# Binding the strand face of a bacterial Ig-like domain

An exposed β-sheet offers a binder little to bury itself in. Small side chains leave shallow nonpolar patches between aromatic and charged ones, and a partner must cover these patches while satisfying the polar groups around them. The target here was such a surface, on a bacterial Ig-like domain-containing protein from the candidate phyla, and the binder was a 70-residue miniprotein. All structures and outcomes below were computationally predicted, and none was tested experimentally.

Target sequence: MRFLSTARPAEPVRAWPRLPALRVTLETGDPATDAALGVVSIRVGVAGGRAPMRLYLYVNGDLAEAWTDSEGSFDLSLDEYGPGRHAVTARAVDALGRWAGASLIVACFAETSERE

Starting binder: MRKLNFKIDPEMLKISKKKALKLIRKMVKEGGTEDELKEVIEQFEEAEDGQDPYVFLIMMRDRINEILNQ

Predicted complex (target, then binder):
Amino acid sequence: MRFLSTARPAEPVRAWPRLPALRVTLETGDPATDAALGVVSIRVGVAGGRAPMRLYLYVNGDLAEAWTDSEGSFDLSLDEYGPGRHAVTARAVDALGRWAGASLIVACFAETSERE
Amino acid sequence: MRKLNFKIDPEMLKISKKKALKLIRKMVKEGGTEDELKEVIEQFEEAEDGQDPYVFLIMMRDRINEILNQ
Repeated sequence: MRFLSTARPAEPVRAWPRLPALRVTLETGDPATDAALGVVSIRVGVAGGRAPMRLYLYVNGDLAEAWTDSEGSFDLSLDEYGPGRHAVTARAVDALGRWAGASLIVACFAETSERE
Repeated sequence: MRKLNFKIDPEMLKISKKKALKLIRKMVKEGGTEDELKEVIEQFEEAEDGQDPYVFLIMMRDRINEILNQ
């Protein structure tokens, strides 16, 4: 199964009215193009919230990239991170300190190439 | 400089929210910052969660580190 969405529907907030929720999106790019380039391309977006935004991207729990924008992109290099399951997580924080995040799993397969 | 510095690797993908909070409280206590972060930790405990607990754990660690490094 490919990672097609971040999570199952969240439980609604029932306590009191809140400002519009910050929502983070994580998407991967075209698998064929990415495989040819030896990466998994990742796009991060945030909707809602109060500018300025800060976006952070983590691979396996370690910070890999950060932006001061409502979107960003990152190429997860298979040479750098190697084969295996990699947890990719995005986190956004708005000017009011509100936050949201999303995660997905990237499965990277080892390629045994005779060229190297 | 004070920070929570522990690995959150993919083996934790199945972590529960309760375990994630327990880990955060443990690390904050070991770092000697428990009183300083009491309100933030209470906010984490009270948050209604639609978030994956692994994402929540990363968020808690890094938000605490942002607060400690203001």

At the start, the binder's third helix lay across the sheet, with Y54, V55, F56, I58, M59, R61 and D62 in contact. Binder loop residues P10, L13 and Q51 also touched the target. Each new design was made from the best one so far, called the working design, and compared with it. Edits always refer to the binder.

## The third helix and its preceding loop

Judged against the working design, the I58V/R63H variant's predicted hold on the target was looser. I58 had rested against target Y58, G61 and T89, whereas R63 had no steady contact. Valine is a carbon shorter and may have underfilled that patch, but the variant could not be placed reliably.

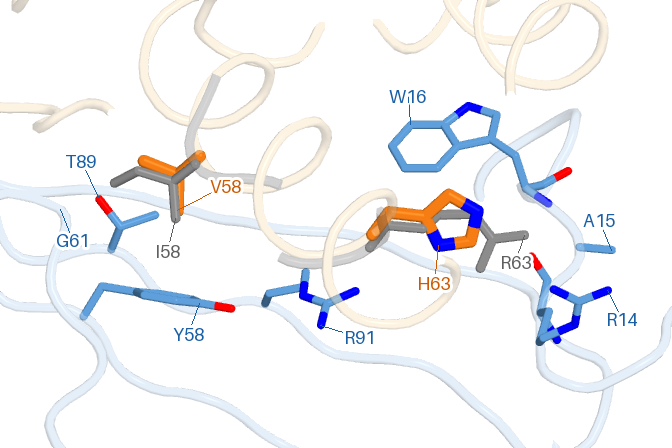
I58V/R63H near target Y58, G61 and T89, with old side chains in gray, new ones in orange and target residues in blue. The close-ups each come from a single predicted structure, whose polar contacts are dashed; some don't hold up in repeat predictions, and the text doesn't count them.

In silico, the Q51R/R61E variant's affinity declined sharply. Q51 had touched target W99, and R61 had hydrogen-bonded to the backbone of target G61. No dependable pose emerged. Glutamate cannot donate a side-chain hydrogen bond and may have been repelled by target D62, although the arginine at 51 could also have contributed.

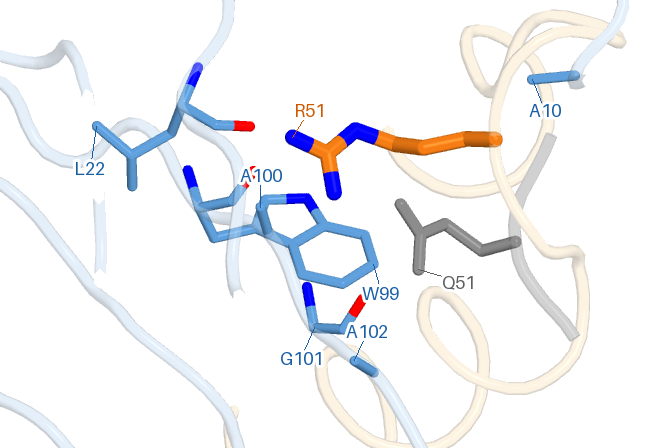
Q51R, superposed on the earlier pose, near target W99 and G101.

With G50I/Y54S/M59F, the binder was predicted to hold the target less firmly, and its placement became uncertain. Y54 had covered target A87 and bonded to the target G61 backbone, while M59 had lain against target R91 and W99. Serine gave up a broad ring, and phenylalanine stiffened a flexible contact. G50 had no steady contact, but replacing it may have strained the loop.

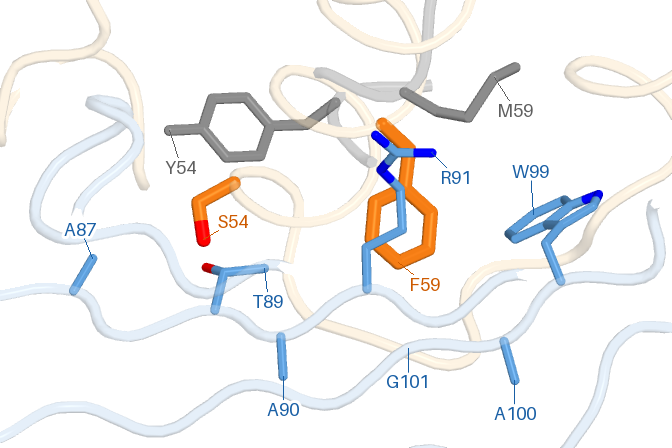
M59F and Y54S near target A87, R91 and W99.

The Q51L/V55M/I58L edits seemed to hurt predicted binding. V55 had sat on target T89, G101 and A102, with I58 sharing T89. The new arrangement was unresolved, but both positions stayed nonpolar, suggesting that shape mattered on this shallow surface. Leucine at 51 also removed a polar group beside target W99.

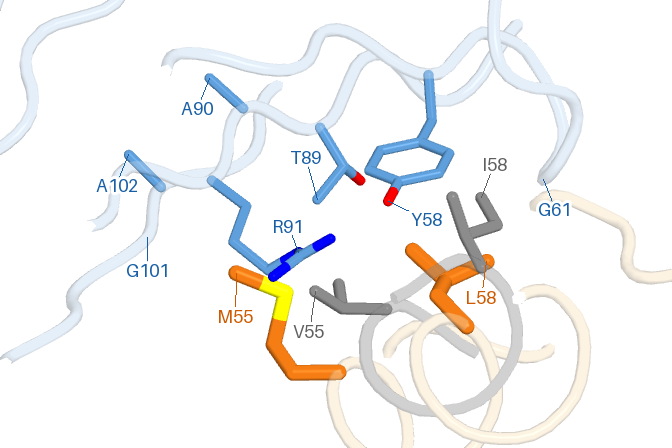
V55M and I58L near target Y58, T89 and G101.

## The loops and the edges of the site

The computed affinity of the T33V/Q51K variant came out ahead, and it became the working design. K51 kept glutamine's contact with target W99 and added a hydrogen bond to its backbone. Lysine plausibly suited this site because its long hydrocarbon stem can lie along an indole while ending in a polar group. Binder F44 also reached target W99, L13 reached target S103, and V55 traded target A102 for R91. Position 33, in the second helix, made no steady contact either way, though an indirect effect was possible.

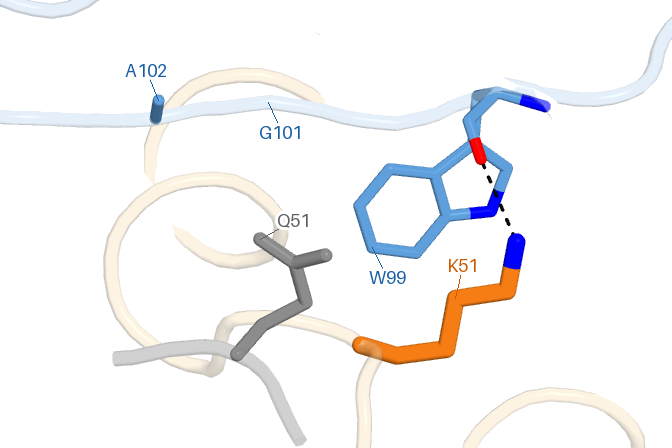
Q51K beside target W99, G101 and A102.

Relative to this working design, the M1Q/P10S/R61K variant's modelled grip was firmer, and all three edits were carried forward. K61 exchanged arginine's hydrogen bond to the target G61 backbone for a salt bridge with target D62, a likely source of the gain. S10 kept proline's contact with target A87 but lost that with target N60. Position 1 remained outside the interface.

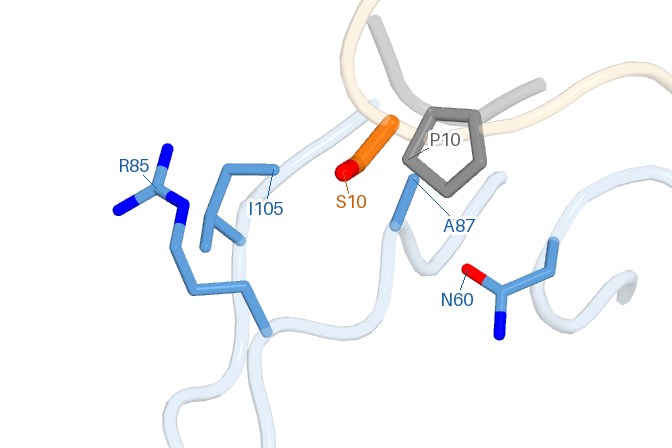
P10S near target N60, R85, A87 and I105.

## Contacts around target W99 and Y58

The F56S/D62E variant's calculated affinity fell steeply. F56 had lain against target W99, which serine only grazed, and binder F44 lost the same ring. Binder D62 had formed a hydrogen bond with target Y58 and a salt bridge with target R91. Glutamate still touched the tyrosine but made neither bond, suggesting that the right charge was insufficient at the wrong length.

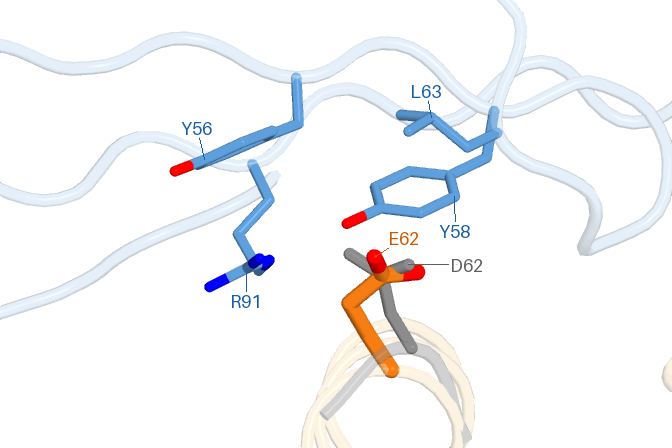
D62E near target Y58 and R91.

With I8T/K51M/V55L, the modelled binder held the target far less firmly and had no reliable pose. I8 had touched target G61, and V55 now lay against target W99 and G101. Threonine made the first contact more polar, and leucine may have crowded the second. Methionine resembled the stem of K51 but lacked its amine.

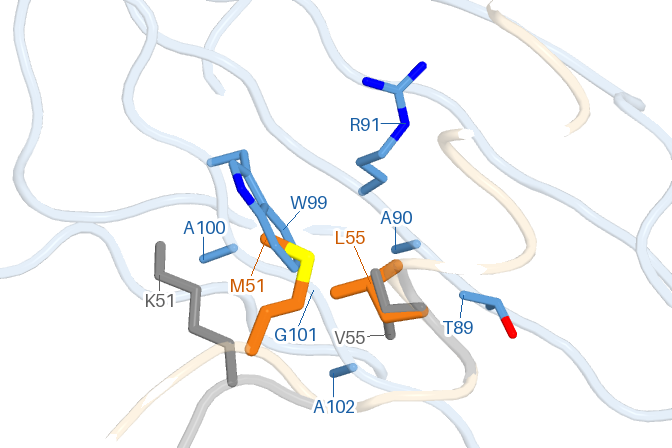
V55L and K51M, superposed on the earlier pose, near target W99 and G101.

The V55A/I58L edits appeared to hurt predicted binding badly, leaving the pose uncertain. Alanine offered less surface to target W99 and G101, while leucine moved the branch point of the side chain over target Y58, G61 and T89. Because glycine has no side chain, a snug fit over these spots probably depended on the binder's own shape.

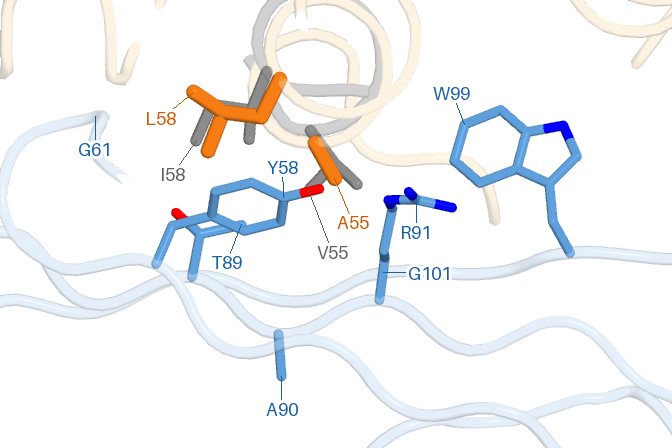
V55A and I58L near target Y58, G61, T89 and G101.

The predicted affinity of the K51V/K61G variant came out far behind. The lysines had bonded to the target W99 backbone and to target D62, respectively. No trustworthy pose was obtained, but neither replacement had a polar side chain, and glycine may also have loosened the third helix.

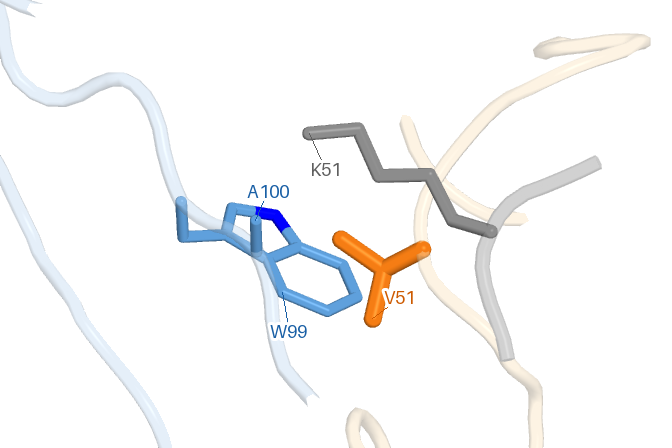
K51V, superposed on the earlier pose, beside target W99 and A100.

Set against the working design, the F44W/K51F/M59L variant's computed hold was much looser. All three original residues had touched target W99, and M59 had also met target R91. Larger rings and a branched leucine may have fitted poorly around the indole, although the complex was too uncertain to show this.

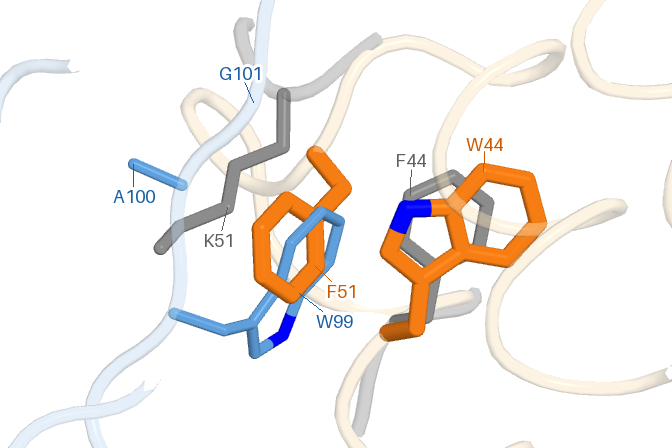
K51F and F44W, superposed on the earlier pose, near target W99.

## The span from target A87 to W99

In silico, the S10Q/Y54V/M59Q variant's affinity dropped markedly, with no dependable placement. S10 and Y54 had both touched target A87, so the edits lengthened one of its neighbours and shortened the other. Glutamine at 59 put an amide where methionine had offered a nonpolar surface to target R91 and W99, perhaps at a cost in desolvation.

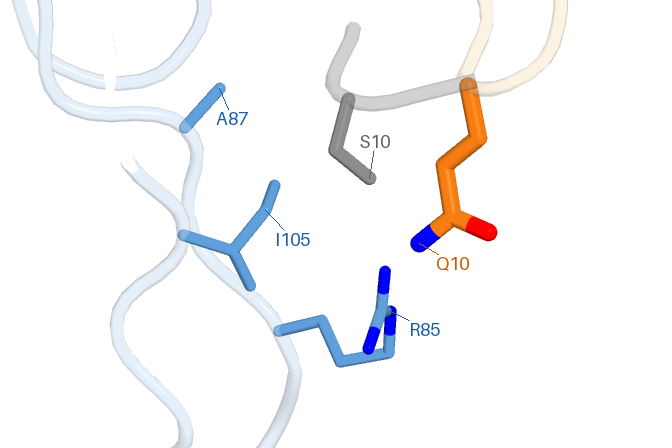
S10Q, superposed on the earlier pose, near target R85, A87 and I105.

With I8L/F56H/M59R, the binder was expected to hold the target much less firmly. Its pose was unresolved. Leucine reshaped the contact with target G61, and histidine offered target W99 a smaller, more polar ring than F56 had. Arginine at 59 may also have been repelled by target R91, which methionine had touched.

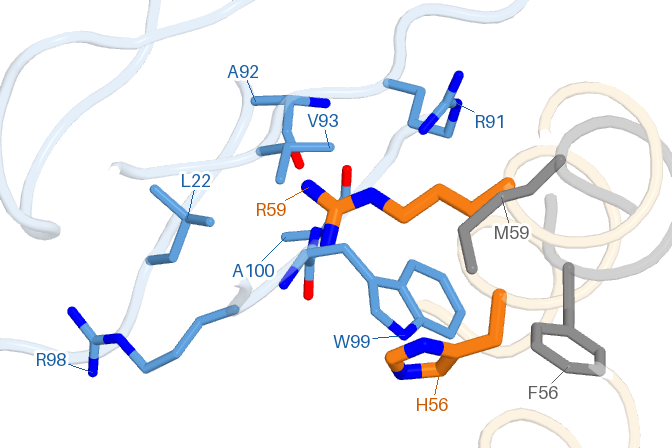
M59R and F56H, superposed on the earlier pose, near target R91 and W99.

The Y54S/V55I/I58L edits seemed to do considerable harm to modelled binding. The binder shifted, and S54 left target A87 and only brushed target S103. I55 and L58 kept their predecessors' partners, while L13 gained target A87 and K61 bonded to the target G61 backbone. Touching the same residues evidently did not ensure an equally good fit, though the contacts did not identify the costly edit.

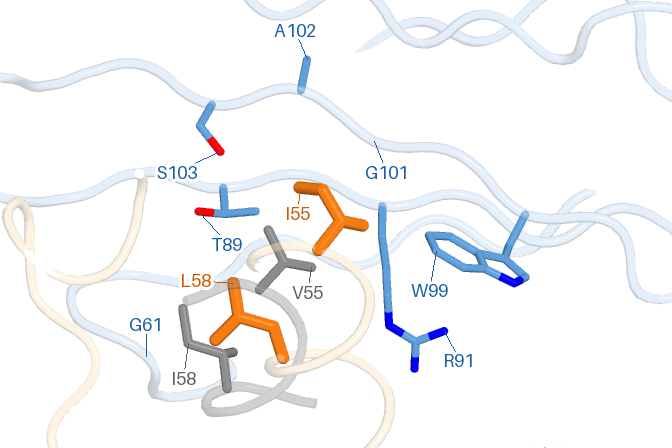
V55I and I58L near target G61, T89, W99 and G101.

The calculated affinity of the A47S/K51N/K61R variant came out well behind. In a shifted pose, the shorter N51 lost the backbone hydrogen bond and scarcely reached target W99. R61 returned to the target G61 backbone in place of the salt bridge with target D62. Position 47 had no steady contact before or after, so the lost lysine interactions were the likelier explanation.

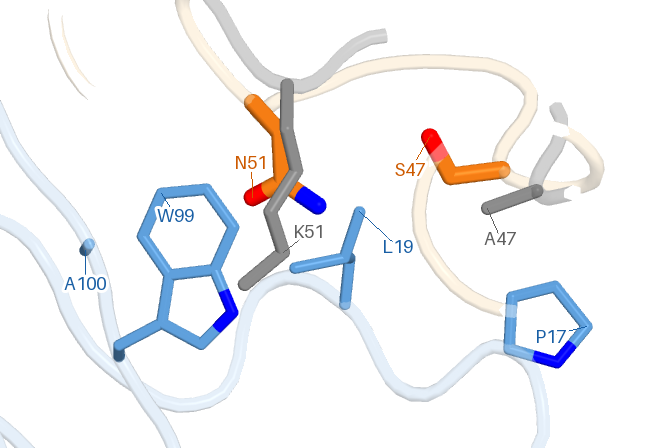
K51N and A47S near target W99 and A100.

Compared with the working design, the K51M/Y54F variant's predicted hold was far looser, and its pose was unreliable. Each edit removed a polar tip while roughly preserving size. K51 had been hydrogen-bonded to target W99, whereas Y54 had simply lain against target A87. This pointed toward the lysine without excluding a role for the tyrosine hydroxyl.

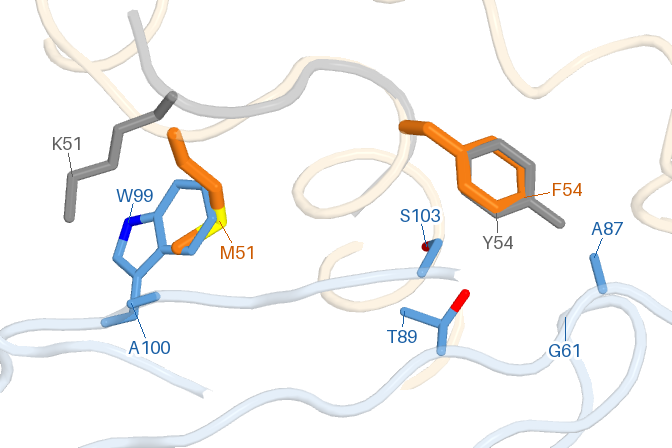
Y54F and K51M, superposed on the earlier pose, near target A87 and W99.

## The N-terminal loop

The L13R/F44W variant's affinity declined greatly in silico. L13 had made a nonpolar contact with target I105, for which charged arginine was probably a poor substitute. Tryptophan again added bulk where F44 had met target W99. Without a reliable pose, neither explanation could be confirmed.

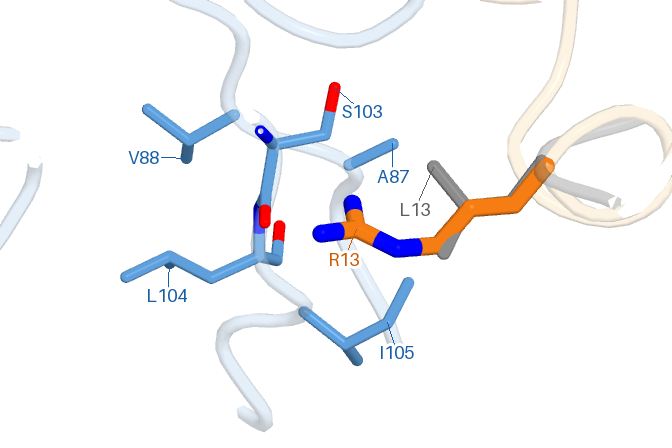
L13R, superposed on the earlier pose, near target S103 and I105.

With D9S/S10P, the binder was predicted to hold the target more firmly, and both edits were kept. Serine at 10 had touched only target A87, whereas the restored proline met target N60, H86 and A87. Its ring may have supplied nonpolar surface and steadied the loop, suggesting that the earlier P10S had been carried along by its companion edits. Position 9 made no steady contact, though removing its charge could have mattered.

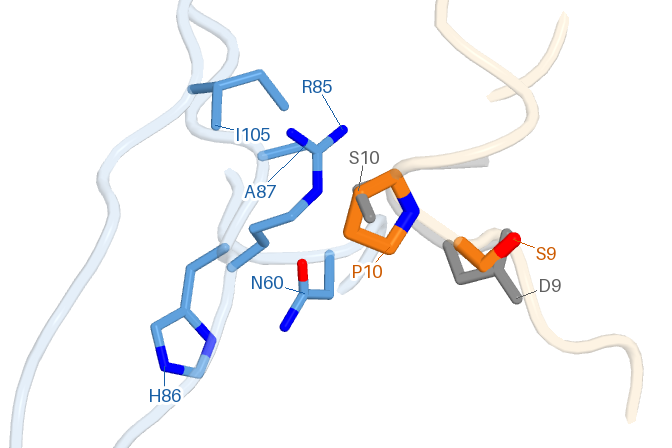
S10P and D9S near target N60, H86 and A87.

## What the target asks of a binder

This last design was the best overall. It differed from the start by M1Q/D9S/T33V/Q51K/R61K, with much stronger predicted binding and a confidently modelled interface.

Final binder: QRKLNFKISPEMLKISKKKALKLIRKMVKEGGVEDELKEVIEQFEEAEDGKDPYVFLIMMKDRINEILNQ

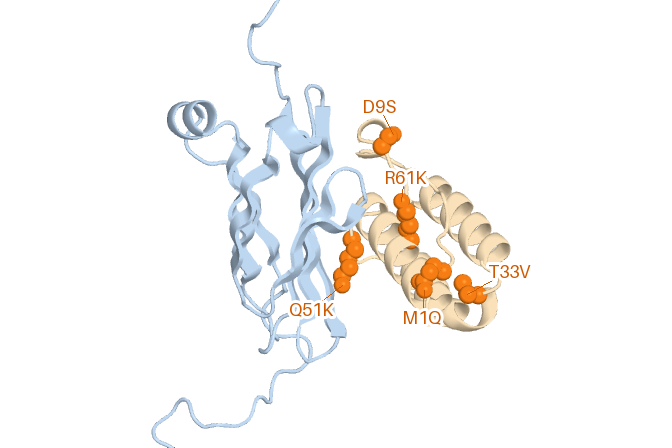
The final complex, with the target in pale blue, the binder in pale orange and side chains that differ from the start as orange spheres.

Because edits always came in groups, preferences at single positions remained inferences. The predictions favored surrounding target W99 with phenylalanines at binder 44 and 56, a flexible methionine at 59, and a lysine at 51 that bonded to its backbone. Over the shallow patches at target G101, T89 and G61, they favored the compact, β-branched V55 and I58. In the N-terminal loop, nonpolar I8, P10 and L13 covered target G61, A87 and I105, respectively.

The favored polar contacts were lysine at binder 61, paired with target D62, and aspartate at binder 62, bonded to target Y58 and R91. Y54 was not a steady contact in the final model, yet every design that replaced it fared worse. The predictions argued against removing either interface lysine, lengthening the aspartate, adding polarity at the nonpolar contacts, or resizing the residues that lay on the sheet, even conservatively.